On bacterial thioredoxin, this nanobody covers a helix bearing two arginines, a methionine and a lysine, along with the loop that follows it. The surface mixes positive charge with hydrophobic side chains and exposed backbone. Every structure and effect on binding described here is computed rather than measured.

Target: MIELTKENFEQEVHQSKGVTFVDFWSDGCVPCKQLMPDVHAMAERHAGKAKFCSFNIDGARRVAMKEQVLGLPTMLIYIDGERKDSVTGSDLTINQIEEMVKKYI

Starting nanobody: QWQLVESGGGLVQAGGSLRLSCTASGFTLEDAMTGWYRQTAGNEREWVAFISDSDIAEYADSVKGRFTISRDNAKNTVYLQMNSLKPEDTAVYYCAAVPSPEGGNYGYWGQGTPVTVSS

Predicted complex (target, then binder):
Amino acid sequence: MIELTKENFEQEVHQSKGVTFVDFWSDGCVPCKQLMPDVHAMAERHAGKAKFCSFNIDGARRVAMKEQVLGLPTMLIYIDGERKDSVTGSDLTINQIEEMVKKYI
Amino acid sequence: QWQLVESGGGLVQAGGSLRLSCTASGFTLEDAMTGWYRQTAGNEREWVAFISDSDIAEYADSVKGRFTISRDNAKNTVYLQMNSLKPEDTAVYYCAAVPSPEGGNYGYWGQGTPVTVSS
């Protein structure tokens, strides 16, 4: 998965064509970190069908809020750089995440 | 019960001004990052402005120089002063706040306040 920073977010996400997936997480988010192995495995299963990214929001809260991410875990789908779909919540499961991704690939 | 309530929207002529307010109850905006967003019919909600917990403000390019965000901690309120309004500023305006980012805190949306700018 591509690791986003506040410096590369615009280029890697908003200037990208096709399907882009972003996993928003933080160091203090236990459910985010519990999901991470499964999200990585899902990204491997669908490699080449979408651009899979992760974004640690520590020190980059403004970027997350610009993307309307107010809580974690949150996964976003972008199509041609435009926000198209999201799933969020402390109870979020990998099945829900992959179900969202499959709608666009 | 944690809430954000927007007020101050309405109908205004192009070139006019409005001041929007966003007041929190149940939590303190002093320690929050607070933003304004807007949404036109049939479009995605877009970011307009932020104010950080350190009073650092940031604006979308489309509103720079016309809009000013500020915070009054004594009133637990964030303001959006909108000057030199244009018809394209017509939207429902929402505030959102994220209290401390530690521990995966969840943010809050207001209900929205409609703004109409007539030509």

Numbering runs sequentially along each chain, not by an antibody scheme. At the start, the binder's Met33, Phe50 and Glu58 face the helix, while its Arg45, Gly107 and Trp109 meet the loop. Each mutant edits the incumbent, the best binder so far, and is compared with it.

## Mutant 1

Q: Might the variant with Asp55Gly and Gly104Val bind the target more poorly?

A: No; predicted binding is similar, so the incumbent stays. Position 55 in CDR2 makes no lasting contact either way. In CDR3, Gly104 grazes target Leu72, and valine only adds a brush with Gly71. Binder Val98 and Tyr106 lose their packing against target Leu70 and Gly89, respectively.

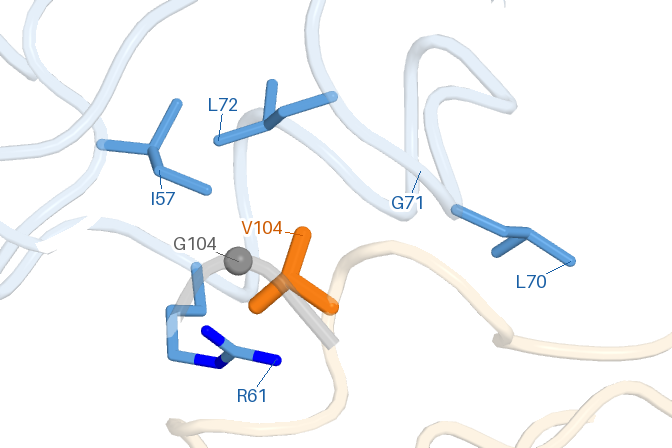
Gly104Val near target Leu70, Gly71 and Leu72, with the old binder overlaid on the new pose, the old side chain gray, the new orange and the target blue. Only one of the repeated predictions is pictured each time, with dashes for its possible hydrogen bonds; some don't hold up in repeat predictions, and the text doesn't count them.

## Mutant 2

Q: Does Tyr106Trp make this a better or a worse binder?

A: Neither; it is predicted to be comparable and is not kept. The CDR3 tyrosine rests against target Gly89 and hydrogen-bonds to the Ser90 backbone. Tryptophan instead lies along target Leu70, Gly71 and Leu72, apparently an even trade.

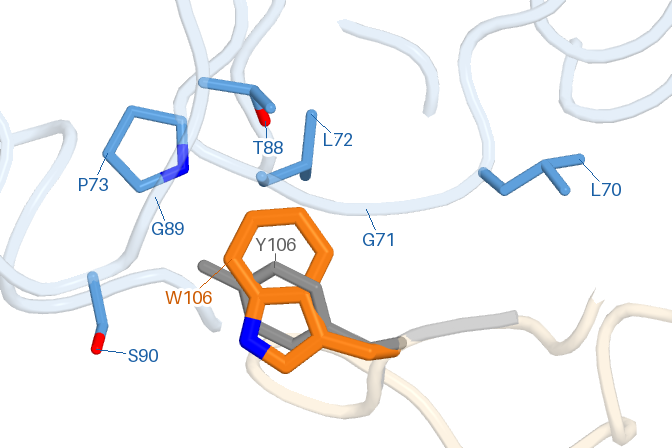
Tyr106Trp among target Leu70, Gly71, Leu72, Gly89 and Ser90.

## Mutant 3

Q: Is binding preserved in the Pro101Ser variant?

A: Yes, predicted binding is essentially preserved, and the incumbent stands. The CDR3 proline touches target Arg61, whereas serine finds no stable partner. Binder Ala96 and Tyr106 also lose some packing, suggesting that these contacts contribute little.

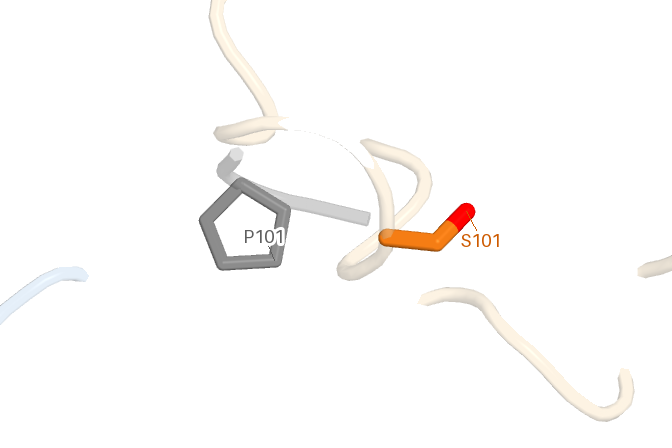
Pro101Ser, with the old binder overlaid on the new pose and no target residue near enough to draw.

## Mutant 4

Q: How do Ser52Glu and Tyr106Asp alter the way the binder recognises the target?

A: Predicted recognition improves, and both edits carry forward. In CDR2, Ser52 has no regular contact, but the longer, negative glutamate forms a salt bridge with target Arg62. Asp106 gives up tyrosine's contacts with target Gly89 and Ser90 and settles against Gly71. The new bridge is a plausible contributor, though neither edit is tested alone.

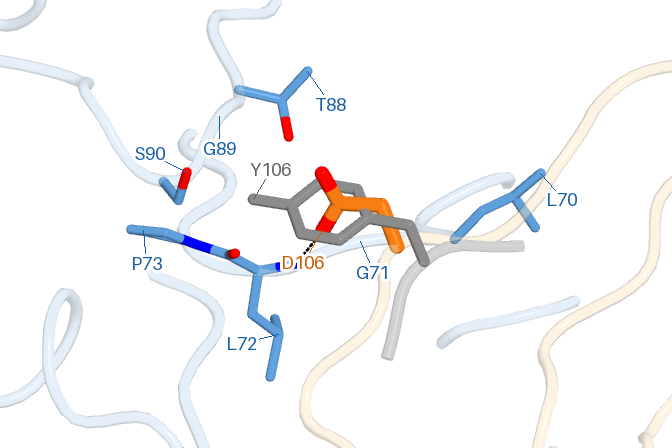
Tyr106Asp beside target Gly71, Gly89 and Ser90.

## Mutant 5

Q: Might the Met33Trp variant be expected to bind more poorly?

A: No; it is expected to bind better and becomes the incumbent. Both CDR1 side chains lie against target Arg61, Arg62 and Met65, but the broad indole ring probably covers them more fully. Binder Phe50 gains contact with target Met65, while binder Ala96 and Val98 lose some packing and Glu58 loses its bridge to target Arg62.

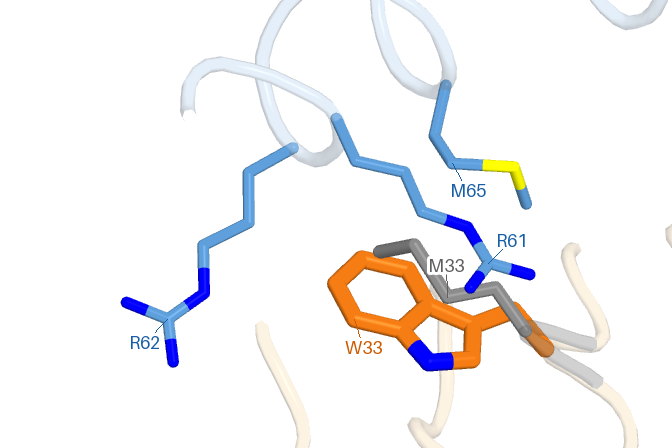
Met33Trp with target Arg61, Arg62 and Met65.

## Mutant 6

Q: Does Trp33Glu turn this into a better or a worse binder?

A: A far worse binder, by prediction, so Trp33 stays. Glutamate still reaches target Arg61 and Met65 but leaves Arg62. Binder Tyr37 and Arg45 also lose contacts with target Gln68. The contacts lost with Met33Trp return, yet seem a poor substitute for the ring.

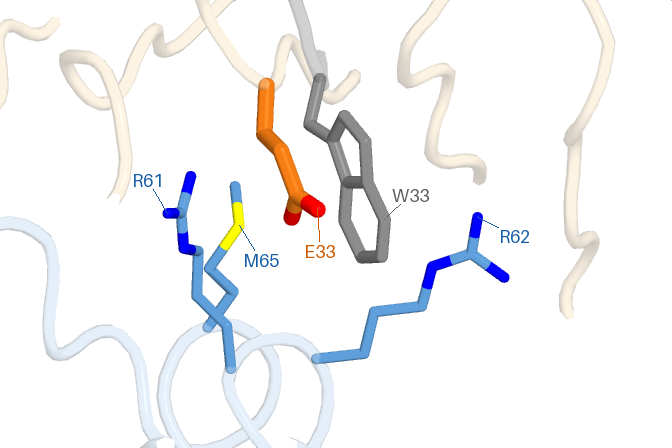
Trp33Glu with target Arg61, Arg62 and Met65.

## Mutant 7

Q: Is binding preserved with Glu58Arg and Asp106Thr?

A: No, predicted binding is reduced, and the pair is dropped. In CDR2, Glu58 forms a salt bridge with target Lys66; arginine loses it and lies against target Arg62, positive beside positive. Where Asp106 rests against target Gly71, threonine only skims Leu70 and Gly71. Charge repulsion is a likely cause, but the two edits are not separated.

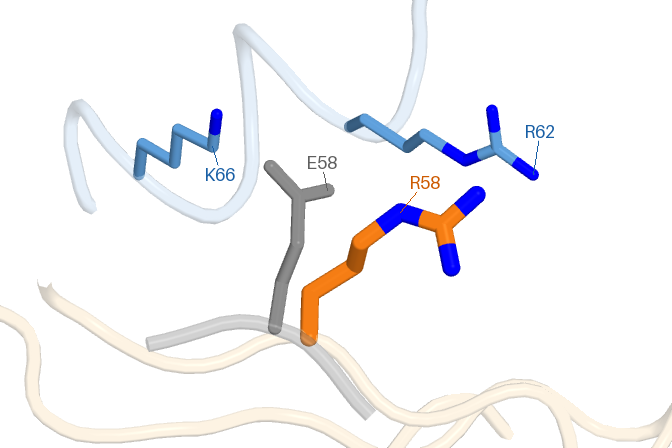
Glu58Arg near target Arg62 and Lys66.

## Mutant 8

Q: How does Glu58Pro alter recognition of the target?

A: Modelled recognition worsens greatly, so Glu58 remains. Proline loses both the salt bridge and the packing with target Lys66, and hardly reaches Arg62. Its rigid ring may also strain the binder's backbone.

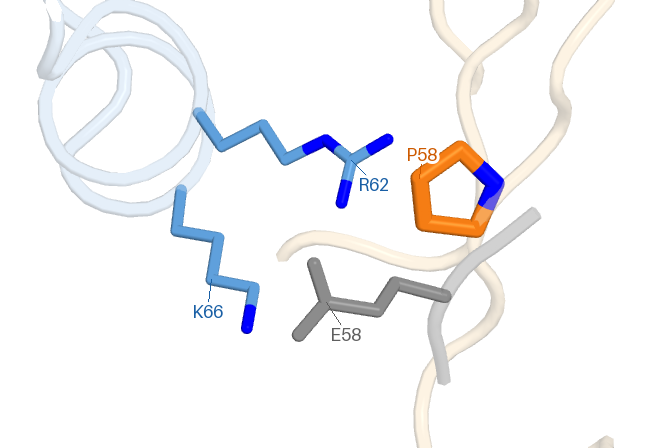
Glu58Pro near target Arg62 and Lys66.

## Mutant 9

Q: Might the Gly107Thr variant bind more poorly?

A: Yes, far poorer binding is expected, and glycine stays. Gly107 in CDR3 makes a backbone-to-backbone hydrogen bond with target Leu70. So close an approach may leave no room for a branched side chain, but the mutant cannot be placed reliably on the target, so its contacts are unknown.

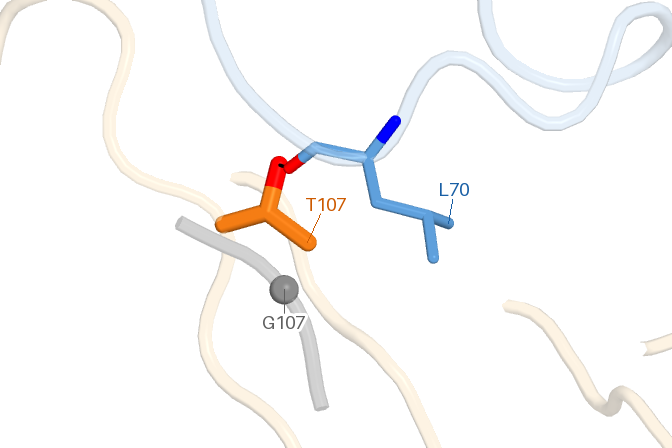
Gly107Thr beside target Leu70.

## Mutant 10

Q: Would you judge Trp33Asp to give a better or a worse binder?

A: A much worse one is predicted, and the edit is set aside. Aspartate forms a salt bridge with target Arg61 but surrenders tryptophan's packing across Arg61, Arg62 and Met65. Although binder Val98 regains target Met65, pairing charges apparently cannot replace covering this surface.

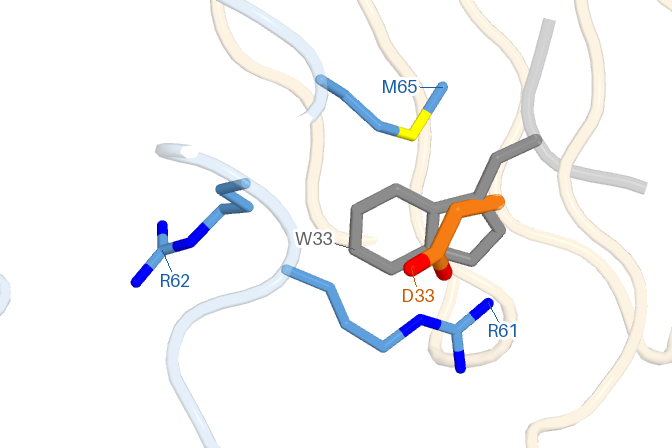
Trp33Asp with target Arg61, Arg62 and Met65.

## Mutant 11

Q: Is binding preserved when Trp33Asp comes with Asp106Tyr?

A: No, predicted binding falls steeply, and the incumbent holds. Asp33 bridges to target Arg61 and touches Met65. Tyr106 keeps aspartate's contact with target Gly71, adds Gly89 and Ser90, and hydrogen-bonds to the Leu72 and Ser90 backbones. Even with other contacts returning, this does not seem to offset losing tryptophan.

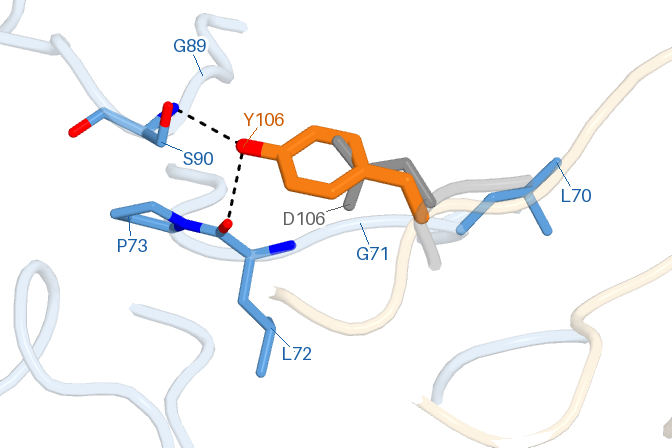
Asp106Tyr among target Gly71, Leu72, Gly89 and Ser90.

## Mutant 12

Q: How does Ile56Tyr change the way the binder recognises thioredoxin?

A: Recognition is predicted to improve, making this the incumbent. The CDR2 isoleucine only brushes target Arg62, whereas tyrosine lies against it. Aromatic rings pair well with arginine's flat, positive end, which may explain the gain.

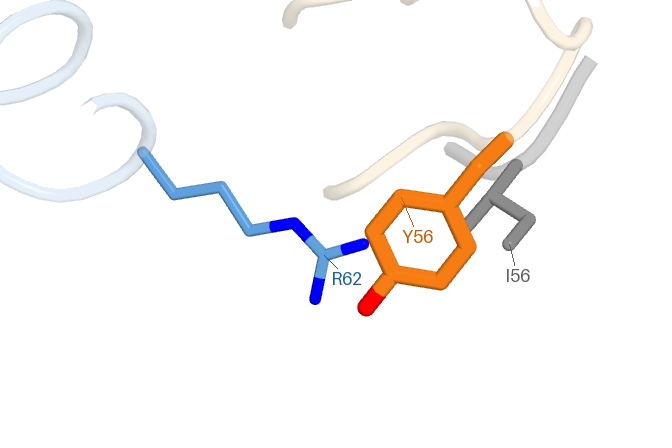
Ile56Tyr beside target Arg62.

## Mutant 13

Q: Might Asp106Ser be expected to weaken binding?

A: No; computed binding is similar, and Asp106 stays. In this incumbent, aspartate only grazes target Leu70 and Gly71, and serine does the same. The charge here appears to matter little.

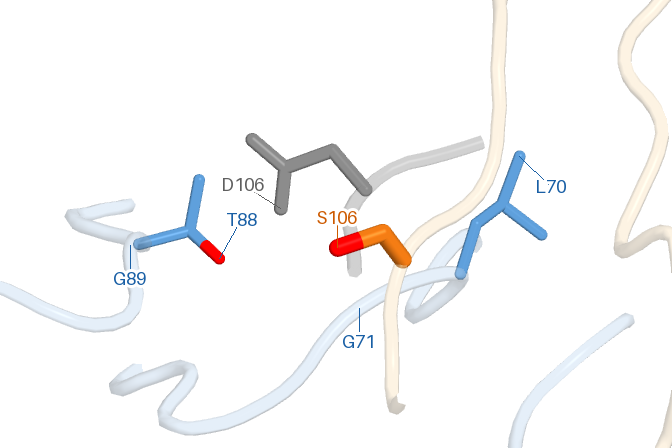
Asp106Ser near target Leu70, Gly71, Thr88 and Gly89.

## Mutant 14

Q: With Tyr56 in place, does Trp33Asp make a better or a worse binder?

A: A far worse one in the prediction, so tryptophan is retained. Aspartate bridges to target Arg61 and meets Met65 but loses Arg62. Binder Glu52 gains packing against that arginine, seemingly too little to replace the indole.

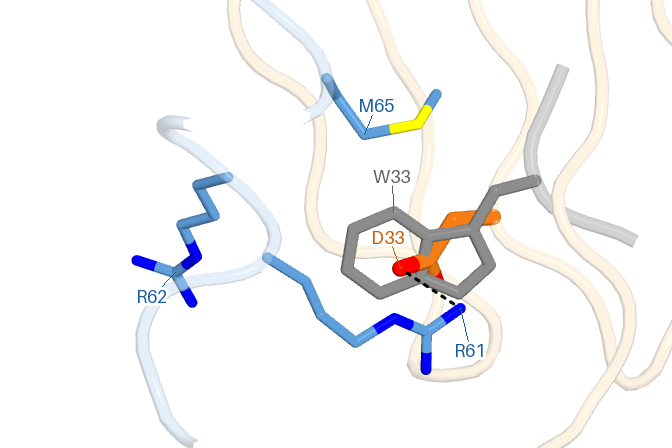
Trp33Asp beside target Arg61, Arg62 and Met65.

## Mutant 15

Q: Is binding preserved with Trp33Leu and Gly104Tyr?

A: No, it is predicted to be reduced, and neither edit is kept. Leucine holds target Arg61 and Met65 but loses Arg62. Position 104, previously unengaged, now meets target Ile57, Arg61, Ala64, Val69 and Leu70, and hydrogen-bonds to the Met65 and Val69 backbones. The loss is milder than with acids at 33, which could reflect either edit.

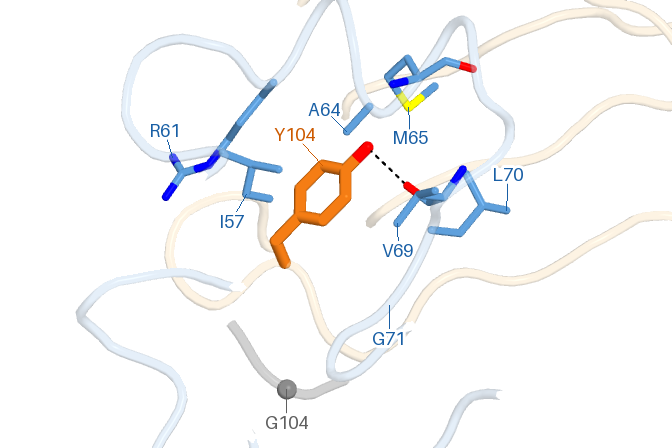
Gly104Tyr among target Ile57, Arg61, Ala64, Met65, Val69 and Leu70, with the old binder overlaid on the new pose.

## Mutant 16

Q: How do Phe50Trp and Gly104Met alter recognition?

A: Predicted recognition worsens sharply, and both are discarded. Phe50 in CDR2 spans target Arg62, Met65 and Lys66; tryptophan loses Lys66. Met104 reaches target Leu72 where glycine has no stable contact, and binder Val98 regains target Met65. The larger ring may fit badly, but either edit could be responsible.

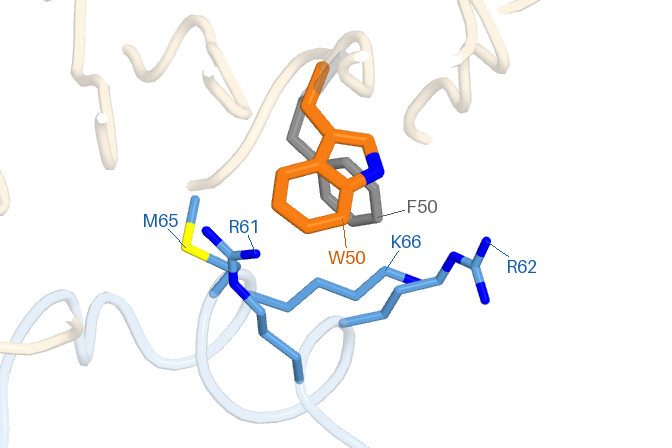
Phe50Trp with target Arg61, Arg62, Met65 and Lys66.

## What the target wants

The best design overall is mutant 12, which carries Met33Trp, Ser52Glu, Ile56Tyr and Tyr106Asp. It is predicted to bind far better than the start, with a confidently modelled interface.

Final nanobody: QWQLVESGGGLVQAGGSLRLSCTASGFTLEDAWTGWYRQTAGNEREWVAFIEDSDYAEYADSVKGRFTISRDNAKNTVYLQMNSLKPEDTAVYYCAAVPSPEGGNDGYWGQGTPVTVSS

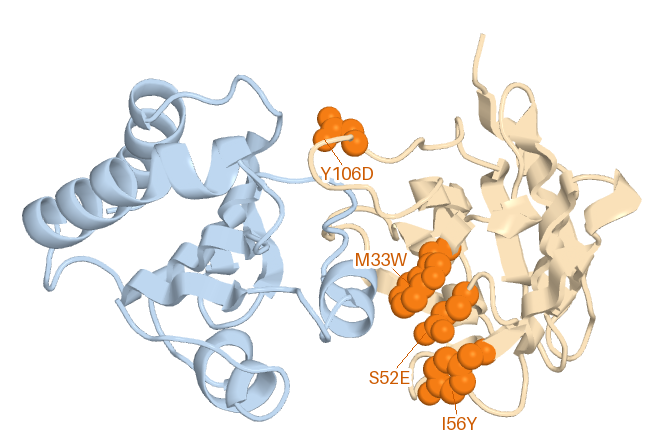
The final complex, with the target pale blue, the binder pale orange and the side chains that differ from the start as orange spheres.

The predictions favor aromatic cover for the target's helix, with acids alongside. Binder position 33 does best as tryptophan, spread across target Arg61, Arg62 and Met65. Binder Phe50 and Tyr56 add further rings around target Arg62, while binder Glu52 and Glu58 pair with target Arg62 and Lys66, respectively.

Along the target's loop, the predictions favor glycine at binder position 107, with its backbone bond to target Leu70. The binder's framework residues Tyr37, Arg45 and Trp109 meet target Gln68, though no edit tests them. Binder positions 101 and 106 tolerate the single edits tried.

The changes to avoid, by these predictions, are an acid at binder position 33 even when it forms a salt bridge, proline at 58 and threonine at 107. Arginine at 58, leucine at 33 and tryptophan at 50 are also suspect, although each appears only alongside another edit.